The target is a DNA polymerase beta domain-containing protein from Nitrospirota, and the sequence shown may be only one domain of it. Proteins of this family share a nucleotidyltransferase fold.

Target sequence: MLKRKPSSLLEVIGVLREHKDTLVNKFGVTDIAVFGSYVRNEQKKRSDIDILVELKQEYETFNNYMELVFFLEKKMRGKVDVVMKEGIRKELRSIILQEAVPV

The binder is a nanobody, a single antibody domain that reaches its target mainly through three loops, CDR1, CDR2 and CDR3. Its residues are numbered sequentially along the chain shown, not by an antibody scheme.

Starting binder: QVQLVESGGGLVQAGGSLRLSCAASESLFSFRAVGWFRQAPGPEREFVATIVIRPDLAYYRNSVKGRFTISRDNAKNTVYLQMNNMKPEDTAVYYCAALGDSPDDGEGEFQYWGQGTQVTVSS

Folding the sequences together gives this model.
Amino acid sequence: MLKRKPSSLLEVIGVLREHKDTLVNKFGVTDIAVFGSYVRNEQKKRSDIDILVELKQEYETFNNYMELVFFLEKKMRGKVDVVMKEGIRKELRSIILQEAVPV
Amino acid sequence: QVQLVESGGGLVQAGGSLRLSCAASESLFSFRAVGWFRQAPGPEREFVATIVIRPDLAYYRNSVKGRFTISRDNAKNTVYLQMNNMKPEDTAVYYCAALGDSPDDGEGEFQYWGQGTQVTVSS
Repeated sequence: MLKRKPSSLLEVIGVLREHKDTLVNKFGVTDIAVFGSYVRNEQKKRSDIDILVELKQEYETFNNYMELVFFLEKKMRGKVDVVMKEGIRKELRSIILQEAVPV
Repeated sequence: QVQLVESGGGLVQAGGSLRLSCAASESLFSFRAVGWFRQAPGPEREFVATIVIRPDLAYYRNSVKGRFTISRDNAKNTVYLQMNNMKPEDTAVYYCAALGDSPDDGEGEFQYWGQGTQVTVSS
């Protein structure tokens, strides 16, 4: 059980793996990856945790998205930016997809 | 105290366009989401559109998808609803609402509401 905000990519991945069944079954997650500062080892204590997801189409609702965000923030003990794969800005798509580490 | 003030409502012909504004009394970044709901004659307010402030995601009711666009101007603390190709069934009082940045019990419920602005679409 995580007692503090993750300080490394491996700790973030560990939390996600621990809860993978819930992510899939409750929130409709079909793919999940970490990107951003934790992947580049540039994170600071105040850094958001950047997570990339794909959801089943029937789960792409505002309520499900916010519940997923709040769930992850509770488990990570910190702010989480959840980005839908199809919501990545065109200018950043290749950079984010190239660096993303699948869970 | 958070205040949301809607403007831009009015009468429009079917097929026409209207743009609603929601001015917030504080930074939009103090909210998780800001959105629009509407109430026609009847007991229920219905969801129209919401923008999640970070990471700037928009969600729409299916019946307005492709016709309505939600957007924001962070410098003016304002959220907009551009309504195109309007239909008589879009007639309603439109309310701006905001979801606070609190993880309290009852997450997913909008806590702050504007007074509403009337939109009427004539056929």

Everything told here about structure or outcome is a model's prediction; none of it has been measured in an experiment.

The site on the target combines a greasy helical face with a more polar edge. Phe62, Tyr65, Met66 and Phe70 offer apolar and aromatic surface, with Glu67 and Glu73 adding negative charge. Alongside run Lys79, Asp81, Val82, Val83 and Met84, on a strand and the loop before it. In the starting model, the binder's CDR2 residues Thr50, Val52, Leu57 and Tyr59 cover Phe62 and Tyr65 between them, while Pro55 rests against Val83. Ala33 in CDR1 and Phe110 in CDR3 also meet Phe62. Binder Arg32 pairs with target Glu73, and binder Asp101 with target Lys79.

## Step 1: Y59F

Replacing Tyr59 in CDR2 with phenylalanine raises predicted affinity by a large margin, and Y59F becomes the current lead. The tyrosine lies against target Thr61, Phe62 and Tyr65; the phenylalanine keeps all three and adds Glu60. A likely reason is that a ring without a hydroxyl suits this largely apolar patch better.

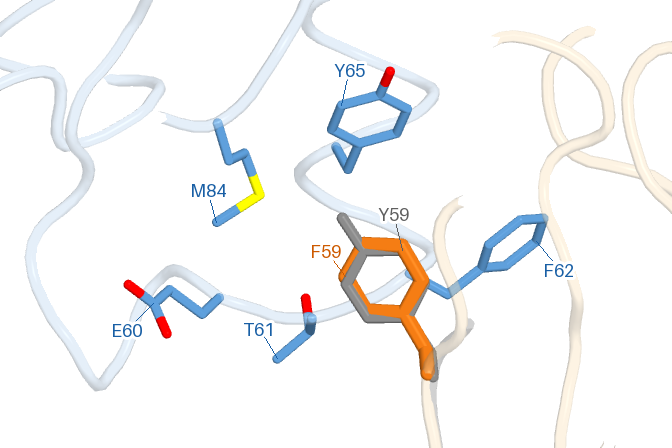
Y59F in close-up, with the old side chain gray, the new one orange and target residues including Phe62 and Tyr65 blue. The close-ups each come from a single predicted structure, whose polar contacts are dashed; the text goes by what most predictions agree on, which may be fewer bonds.

## Step 2: F59L

This replacement puts leucine at the same CDR2 position. Predicted affinity falls sharply, and the current lead stays. Leu59 still reaches target Phe62 and Tyr65 but loses Glu60 and Thr61. Nearby, Val52 loses Phe62 and Leu57 loses Met84, while binder Arg54 now sits close to the like-charged Lys79. Leucine is apolar but has no aromatic ring, which probably costs it coverage here.

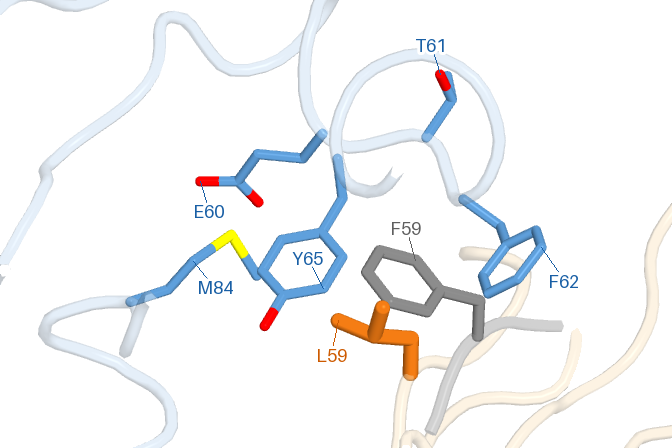
F59L in close-up, beside target Glu60, Thr61, Phe62, Tyr65 and Met84.

## Step 3: P55N

Here Pro55, in CDR2, becomes asparagine. The modelled interface improves, and P55N joins Y59F in the current lead. Proline only touches target Val83. Asparagine instead hydrogen-bonds to the side chains of Tyr65 and Asp81 and to the backbone of Val82, and neighboring Arg54 comes to rest against Asp81. The gain plausibly reflects a polar side chain meeting a polar edge of the target.

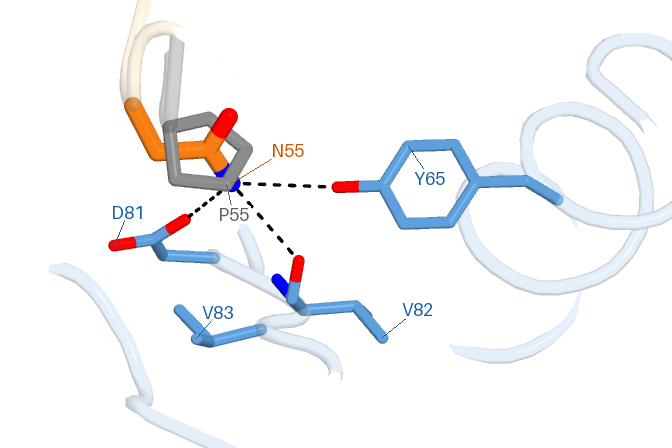
P55N in close-up, beside target Tyr65, Asp81, Val82 and Val83.

## Step 4: L57P + F59Y

Two CDR2 replacements come together: Leu57 becomes proline and Phe59 returns to tyrosine. Predicted affinity drops by a large margin, so neither is kept. Leu57 lies against target Tyr65 and Met84, whereas Pro57 has only a marginal contact with Tyr65. Tyr59 loses Met84 but touches Glu60. The lost apolar contact at position 57 may matter, though this pair alone cannot divide the blame.

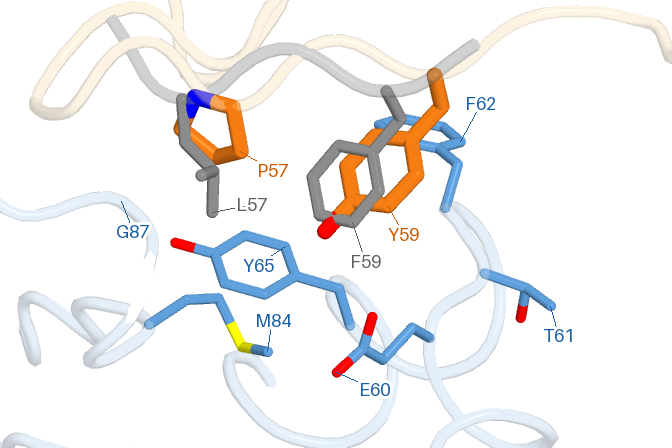
L57P and F59Y in close-up, beside target residues including Phe62, Tyr65 and Met84.

## Step 5: V52R

Val52, in CDR2, is replaced by arginine. The modelled interface deteriorates severely, and valine stays. Val52 makes an apolar contact with target Tyr65; Arg52 exchanges it for a hydrogen bond to the same residue, while binder Asp56 gains a salt bridge with target Arg89. On paper these contacts look favorable, so they do not explain the result. A long, charged side chain in a mostly apolar setting is one possible cause.

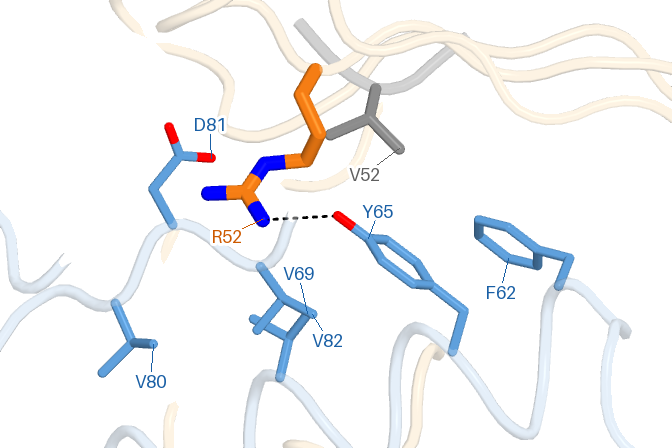
V52R in close-up, beside target residues including Phe62, Tyr65 and Asp81.

## Step 6: L57I

Leu57 becomes isoleucine, a side chain of the same size with a different branching. Predicted affinity is essentially unchanged, and the current lead keeps leucine. Ile57 still lies against target Tyr65 but gives up Met84. Both side chains are apolar, which probably explains why the exchange is tolerated.

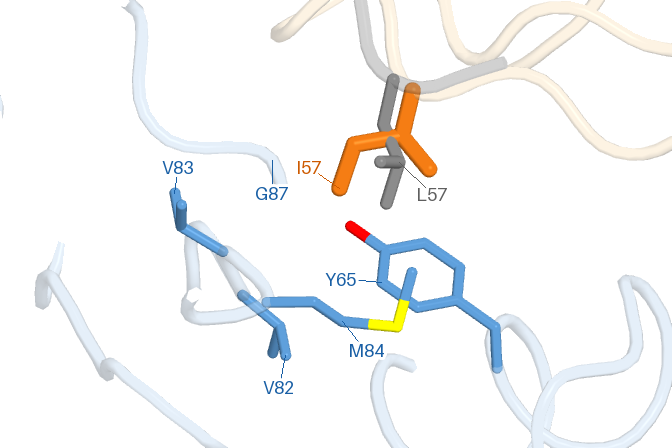
L57I in close-up, beside target residues including Tyr65 and Met84.

## Step 7: S102D

In CDR3, Ser102 is replaced by aspartate. The prediction barely moves, and the lead is retained. Neither the serine nor the aspartate makes a lasting contact with the target, so the added negative charge has no evident partner, good or bad.

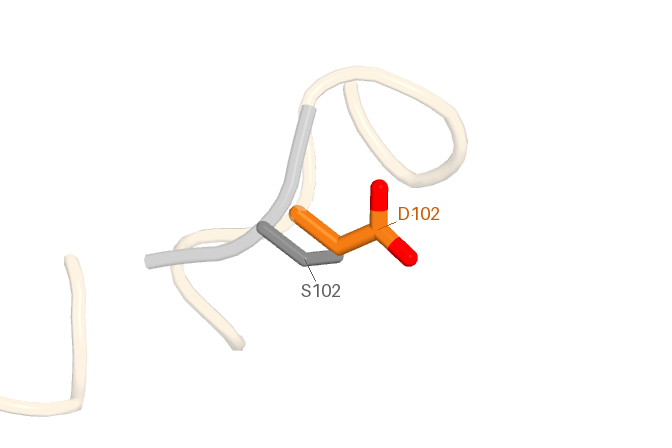
S102D in close-up, with no target residue near enough to be drawn.

## Step 8: F59L

Leucine is placed at position 59 once more, now in a lead that carries Asn55. Predicted affinity falls by a large margin, and phenylalanine stays. Phe59 touches target Thr61, Phe62, Tyr65 and Met84; Leu59 holds only Phe62 and Tyr65. Binder Arg32 gains a contact with Phe70, evidently without making up the difference. As in step 2, the missing aromatic ring is the likely reason.

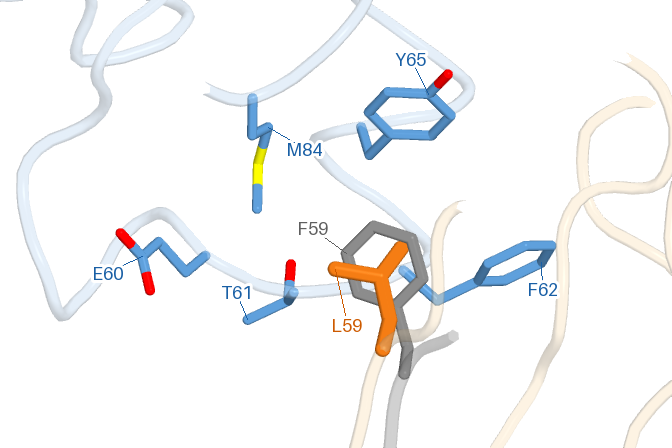
F59L in the lead with Asn55, beside target residues including Thr61, Phe62 and Met84.

## Step 9: F110N

Phe110, in CDR3, becomes asparagine. The modelled interface deteriorates greatly, and the replacement is dropped. Phe110 lies against target Phe62, while Asn110 has no lasting contact with the target at all. A small polar side chain is presumably a poor substitute for an aromatic one facing another aromatic ring.

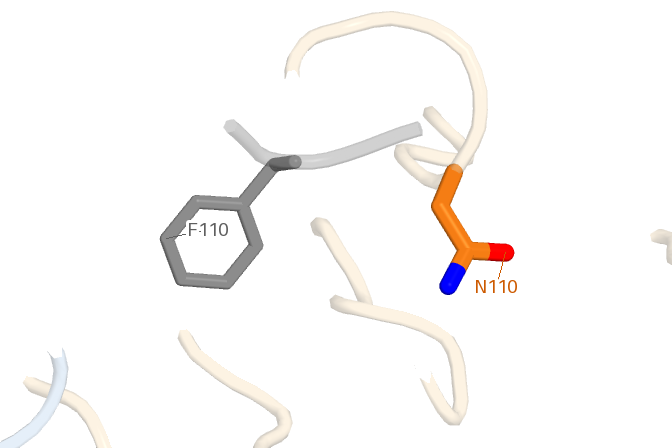
F110N in close-up, the old binder laid onto the new pose, with no target residue near enough to be drawn.

## Step 10: F59Y + G106D

Phe59 returns to tyrosine while Gly106, in CDR3, becomes aspartate. Predicted affinity decreases, and the current lead is unchanged. Tyr59 keeps target Thr61, Phe62 and Tyr65 but loses Met84. Gly106 has only slight contact with Glu67 and Phe70, and Asp106 has none that lasts. The pair does not show which replacement does the harm.

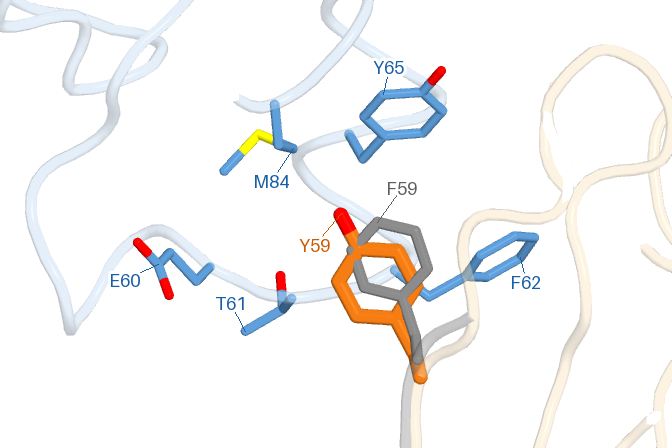
F59Y in close-up, beside target residues including Phe62, Tyr65 and Met84.

## Step 11: T50V + F59L

Thr50, in CDR2, becomes valine as Phe59 becomes leucine. Predicted affinity falls heavily, and both are set aside. Val50 keeps the contact with target Phe62, but Leu59 loses Thr61 and Met84. Ala33 also loses Phe62, and Leu99 in CDR3 loses Met66. F59L alone falls just as heavily in step 8, so it is enough to account for the drop; the effect of T50V remains unknown.

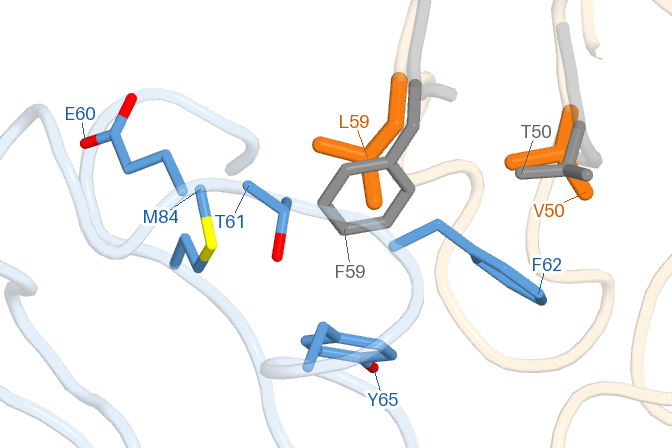
T50V and F59L in close-up, beside target residues including Phe62, Tyr65 and Met84.

## Step 12: F59V

Valine, smaller still, takes the place of Phe59. The modelled interface deteriorates by a large margin, and phenylalanine remains. The model gives no placement reliable enough for the new contacts to be read. Valine lacks both the bulk and the aromatic character of phenylalanine, which may be why.

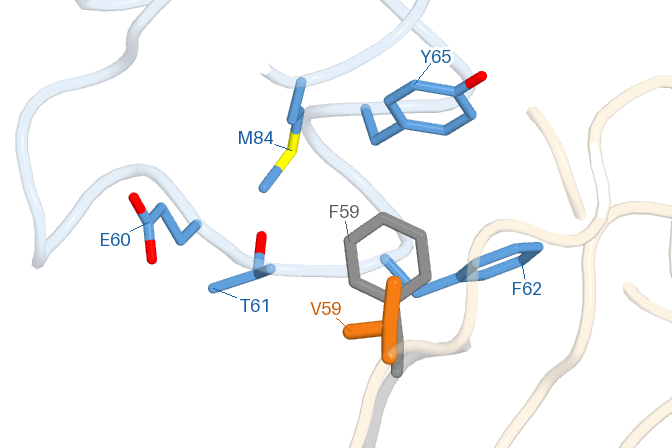
F59V in close-up, beside target Glu60, Thr61, Phe62, Tyr65 and Met84.

## Step 13: A33F + F110I

Ala33, in CDR1, becomes phenylalanine, and Phe110, in CDR3, becomes isoleucine. Predicted affinity declines, and the lead stands. Phe33 touches target Met66 as well as Phe62, but Ile110 loses its hold on Phe62 and Leu99 loses Met66. The extra aromatic ring in CDR1 does not offset whatever is lost, and the two effects cannot be separated here.

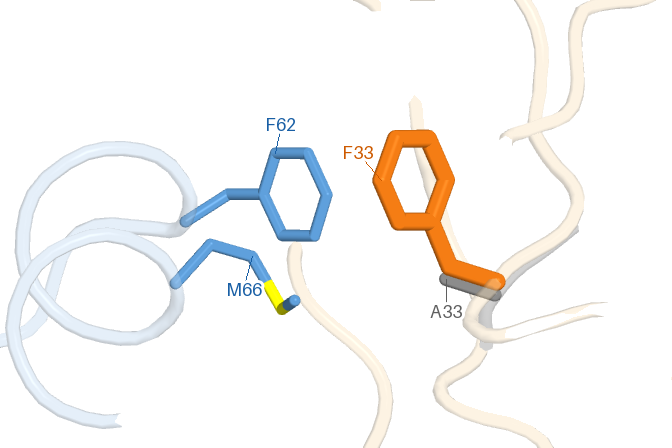
A33F in close-up, beside target Phe62 and Met66.

## Step 14: F59Y

Tyrosine returns to position 59 on its own. Predicted affinity falls, though less drastically than with leucine or valine, and phenylalanine is kept. The tyrosine retains target Thr61, Phe62 and Tyr65 but misses Met84. This mirrors step 1: the added hydroxyl probably sits less comfortably against an apolar surface.

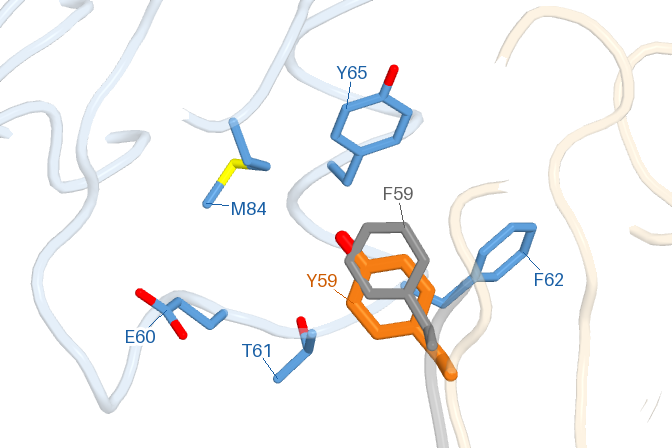
F59Y in close-up, beside target residues including Thr61, Phe62, Tyr65 and Met84.

## Step 15: N55D + D101E

Asn55 becomes aspartate, and Asp101, in CDR3, becomes glutamate. The modelled interface worsens, and neither replacement is carried forward. Asp55 keeps its hydrogen bond to target Tyr65, but loses the one to the Val82 backbone and now sits near Asp81, a like charge. Glu101 preserves the salt bridge with Lys79. Repulsion at position 55 is the likelier cause, though the two are not tested apart.

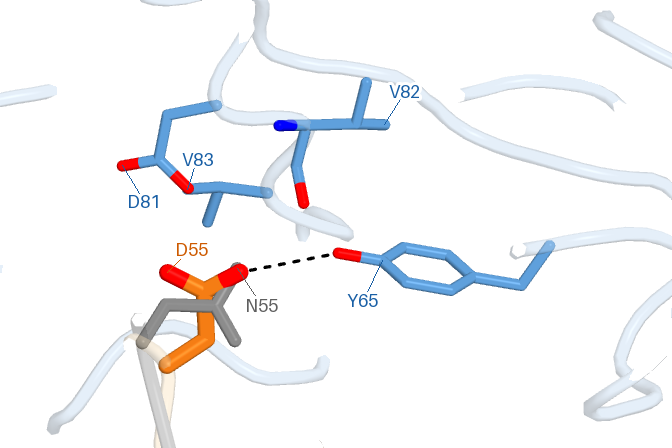
N55D in close-up, beside target Tyr65, Asp81, Val82 and Val83.

## Step 16: F110S

Phe110 is replaced by serine. Predicted affinity decreases, and phenylalanine stays. Ser110 makes no lasting contact with the target, so the one with Phe62 disappears, while binder Arg32 gains Phe70. Serine is probably too small and too polar to serve here.

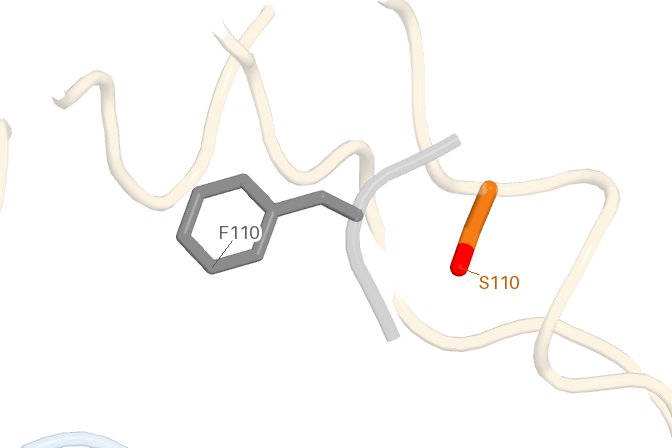
F110S in close-up, the old binder laid onto the new pose, with no target residue near enough to be drawn.

## Step 17: D101P

Asp101 becomes proline, and predicted affinity stays about level; the lead keeps aspartate. The salt bridge with target Lys79 vanishes and nothing lasting replaces it. This charge pair therefore seems to contribute little to the prediction, perhaps because it is offset elsewhere.

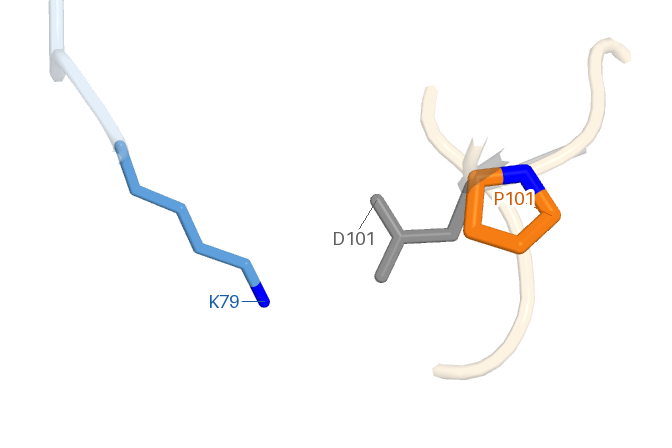
D101P in close-up, beside target Lys79.

## Step 18: A33V

Valine replaces Ala33, with no real change in the prediction, so alanine remains. Val33 touches target Met66 in addition to Phe62, while Leu99 loses its own contact with Met66. One apolar contact appears to be traded for another.

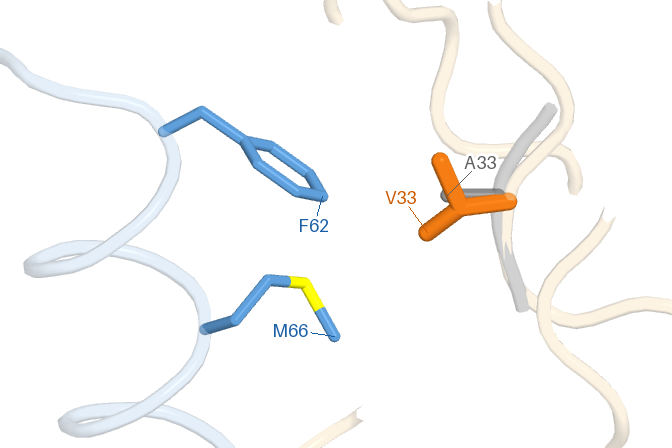
A33V in close-up, beside target Phe62 and Met66.

## Step 19: L57I + G108A

Leu57 becomes isoleucine and Gly108, in CDR3, becomes alanine. The modelled interface improves, and both replacements enter the lead. Ile57 keeps target Tyr65 but loses Met84. Gly108 only grazes Phe70, whereas Ala108 lies against Met66 and its backbone hydrogen-bonds to Glu67; Ser102 also gains Phe70. Since L57I alone changes little in step 6, the gain probably depends on G108A, whose small apolar side chain suits Met66, but G108A is never tried alone.

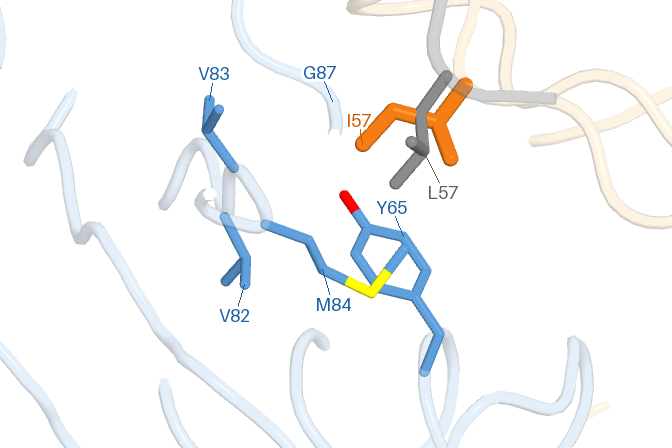
L57I in close-up, beside target residues including Tyr65, Val83 and Met84.

## The final design

The overall best is the design from step 19, which carries Y59F, P55N, L57I and G108A. Its predicted affinity is far above that of the starting binder, and its modelled interface is a confident one.

Final binder: QVQLVESGGGLVQAGGSLRLSCAASESLFSFRAVGWFRQAPGPEREFVATIVIRNDIAFYRNSVKGRFTISRDNAKNTVYLQMNNMKPEDTAVYYCAALGDSPDDGEAEFQYWGQGTQVTVSS

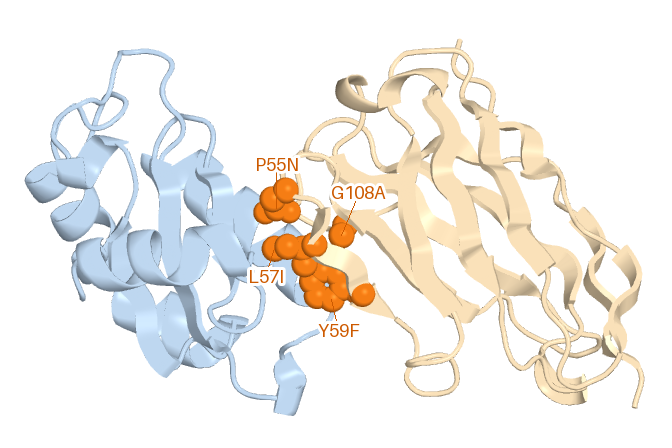
The whole final complex, target pale blue and binder pale orange, with the side chains that differ from the start as orange spheres.

## What this target wants from a binder

The predictions favor a binder that covers the target's Phe62 and Tyr65 with apolar, preferably aromatic, side chains. Position 59 shows this most clearly: phenylalanine is best, tyrosine weaker, and leucine and valine much weaker. Position 110 also calls for phenylalanine against Phe62, since asparagine and serine both lose that contact and rank lower. Isoleucine there is tried only alongside A33F, so its own effect is open.

Around these two, the needs are looser. Position 57 accepts leucine or isoleucine; proline is doubtful, having been tried only with F59Y. Position 33 takes alanine or valine equally well. Position 52 favors valine over arginine, the only alternative tried. At position 108, alanine probably helps through Met66 and Glu67.

At the polar edge, position 55 favors a neutral side chain that can hydrogen-bond with Tyr65, Asp81 and the Val82 backbone. Asparagine does this better than proline, while aspartate is a likely risk beside Asp81.

Charge pairs deserve more caution. The one between binder Asp101 and target Lys79 can be lost at little predicted cost. The final model also pairs Arg32 with Glu73, Arg54 with Asp48 and Asp56 with Arg89, but no step replaces those binder residues, so their worth is unknown. What the predictions advise against is giving up aromatic cover over Phe62, or setting a negative charge beside Asp81.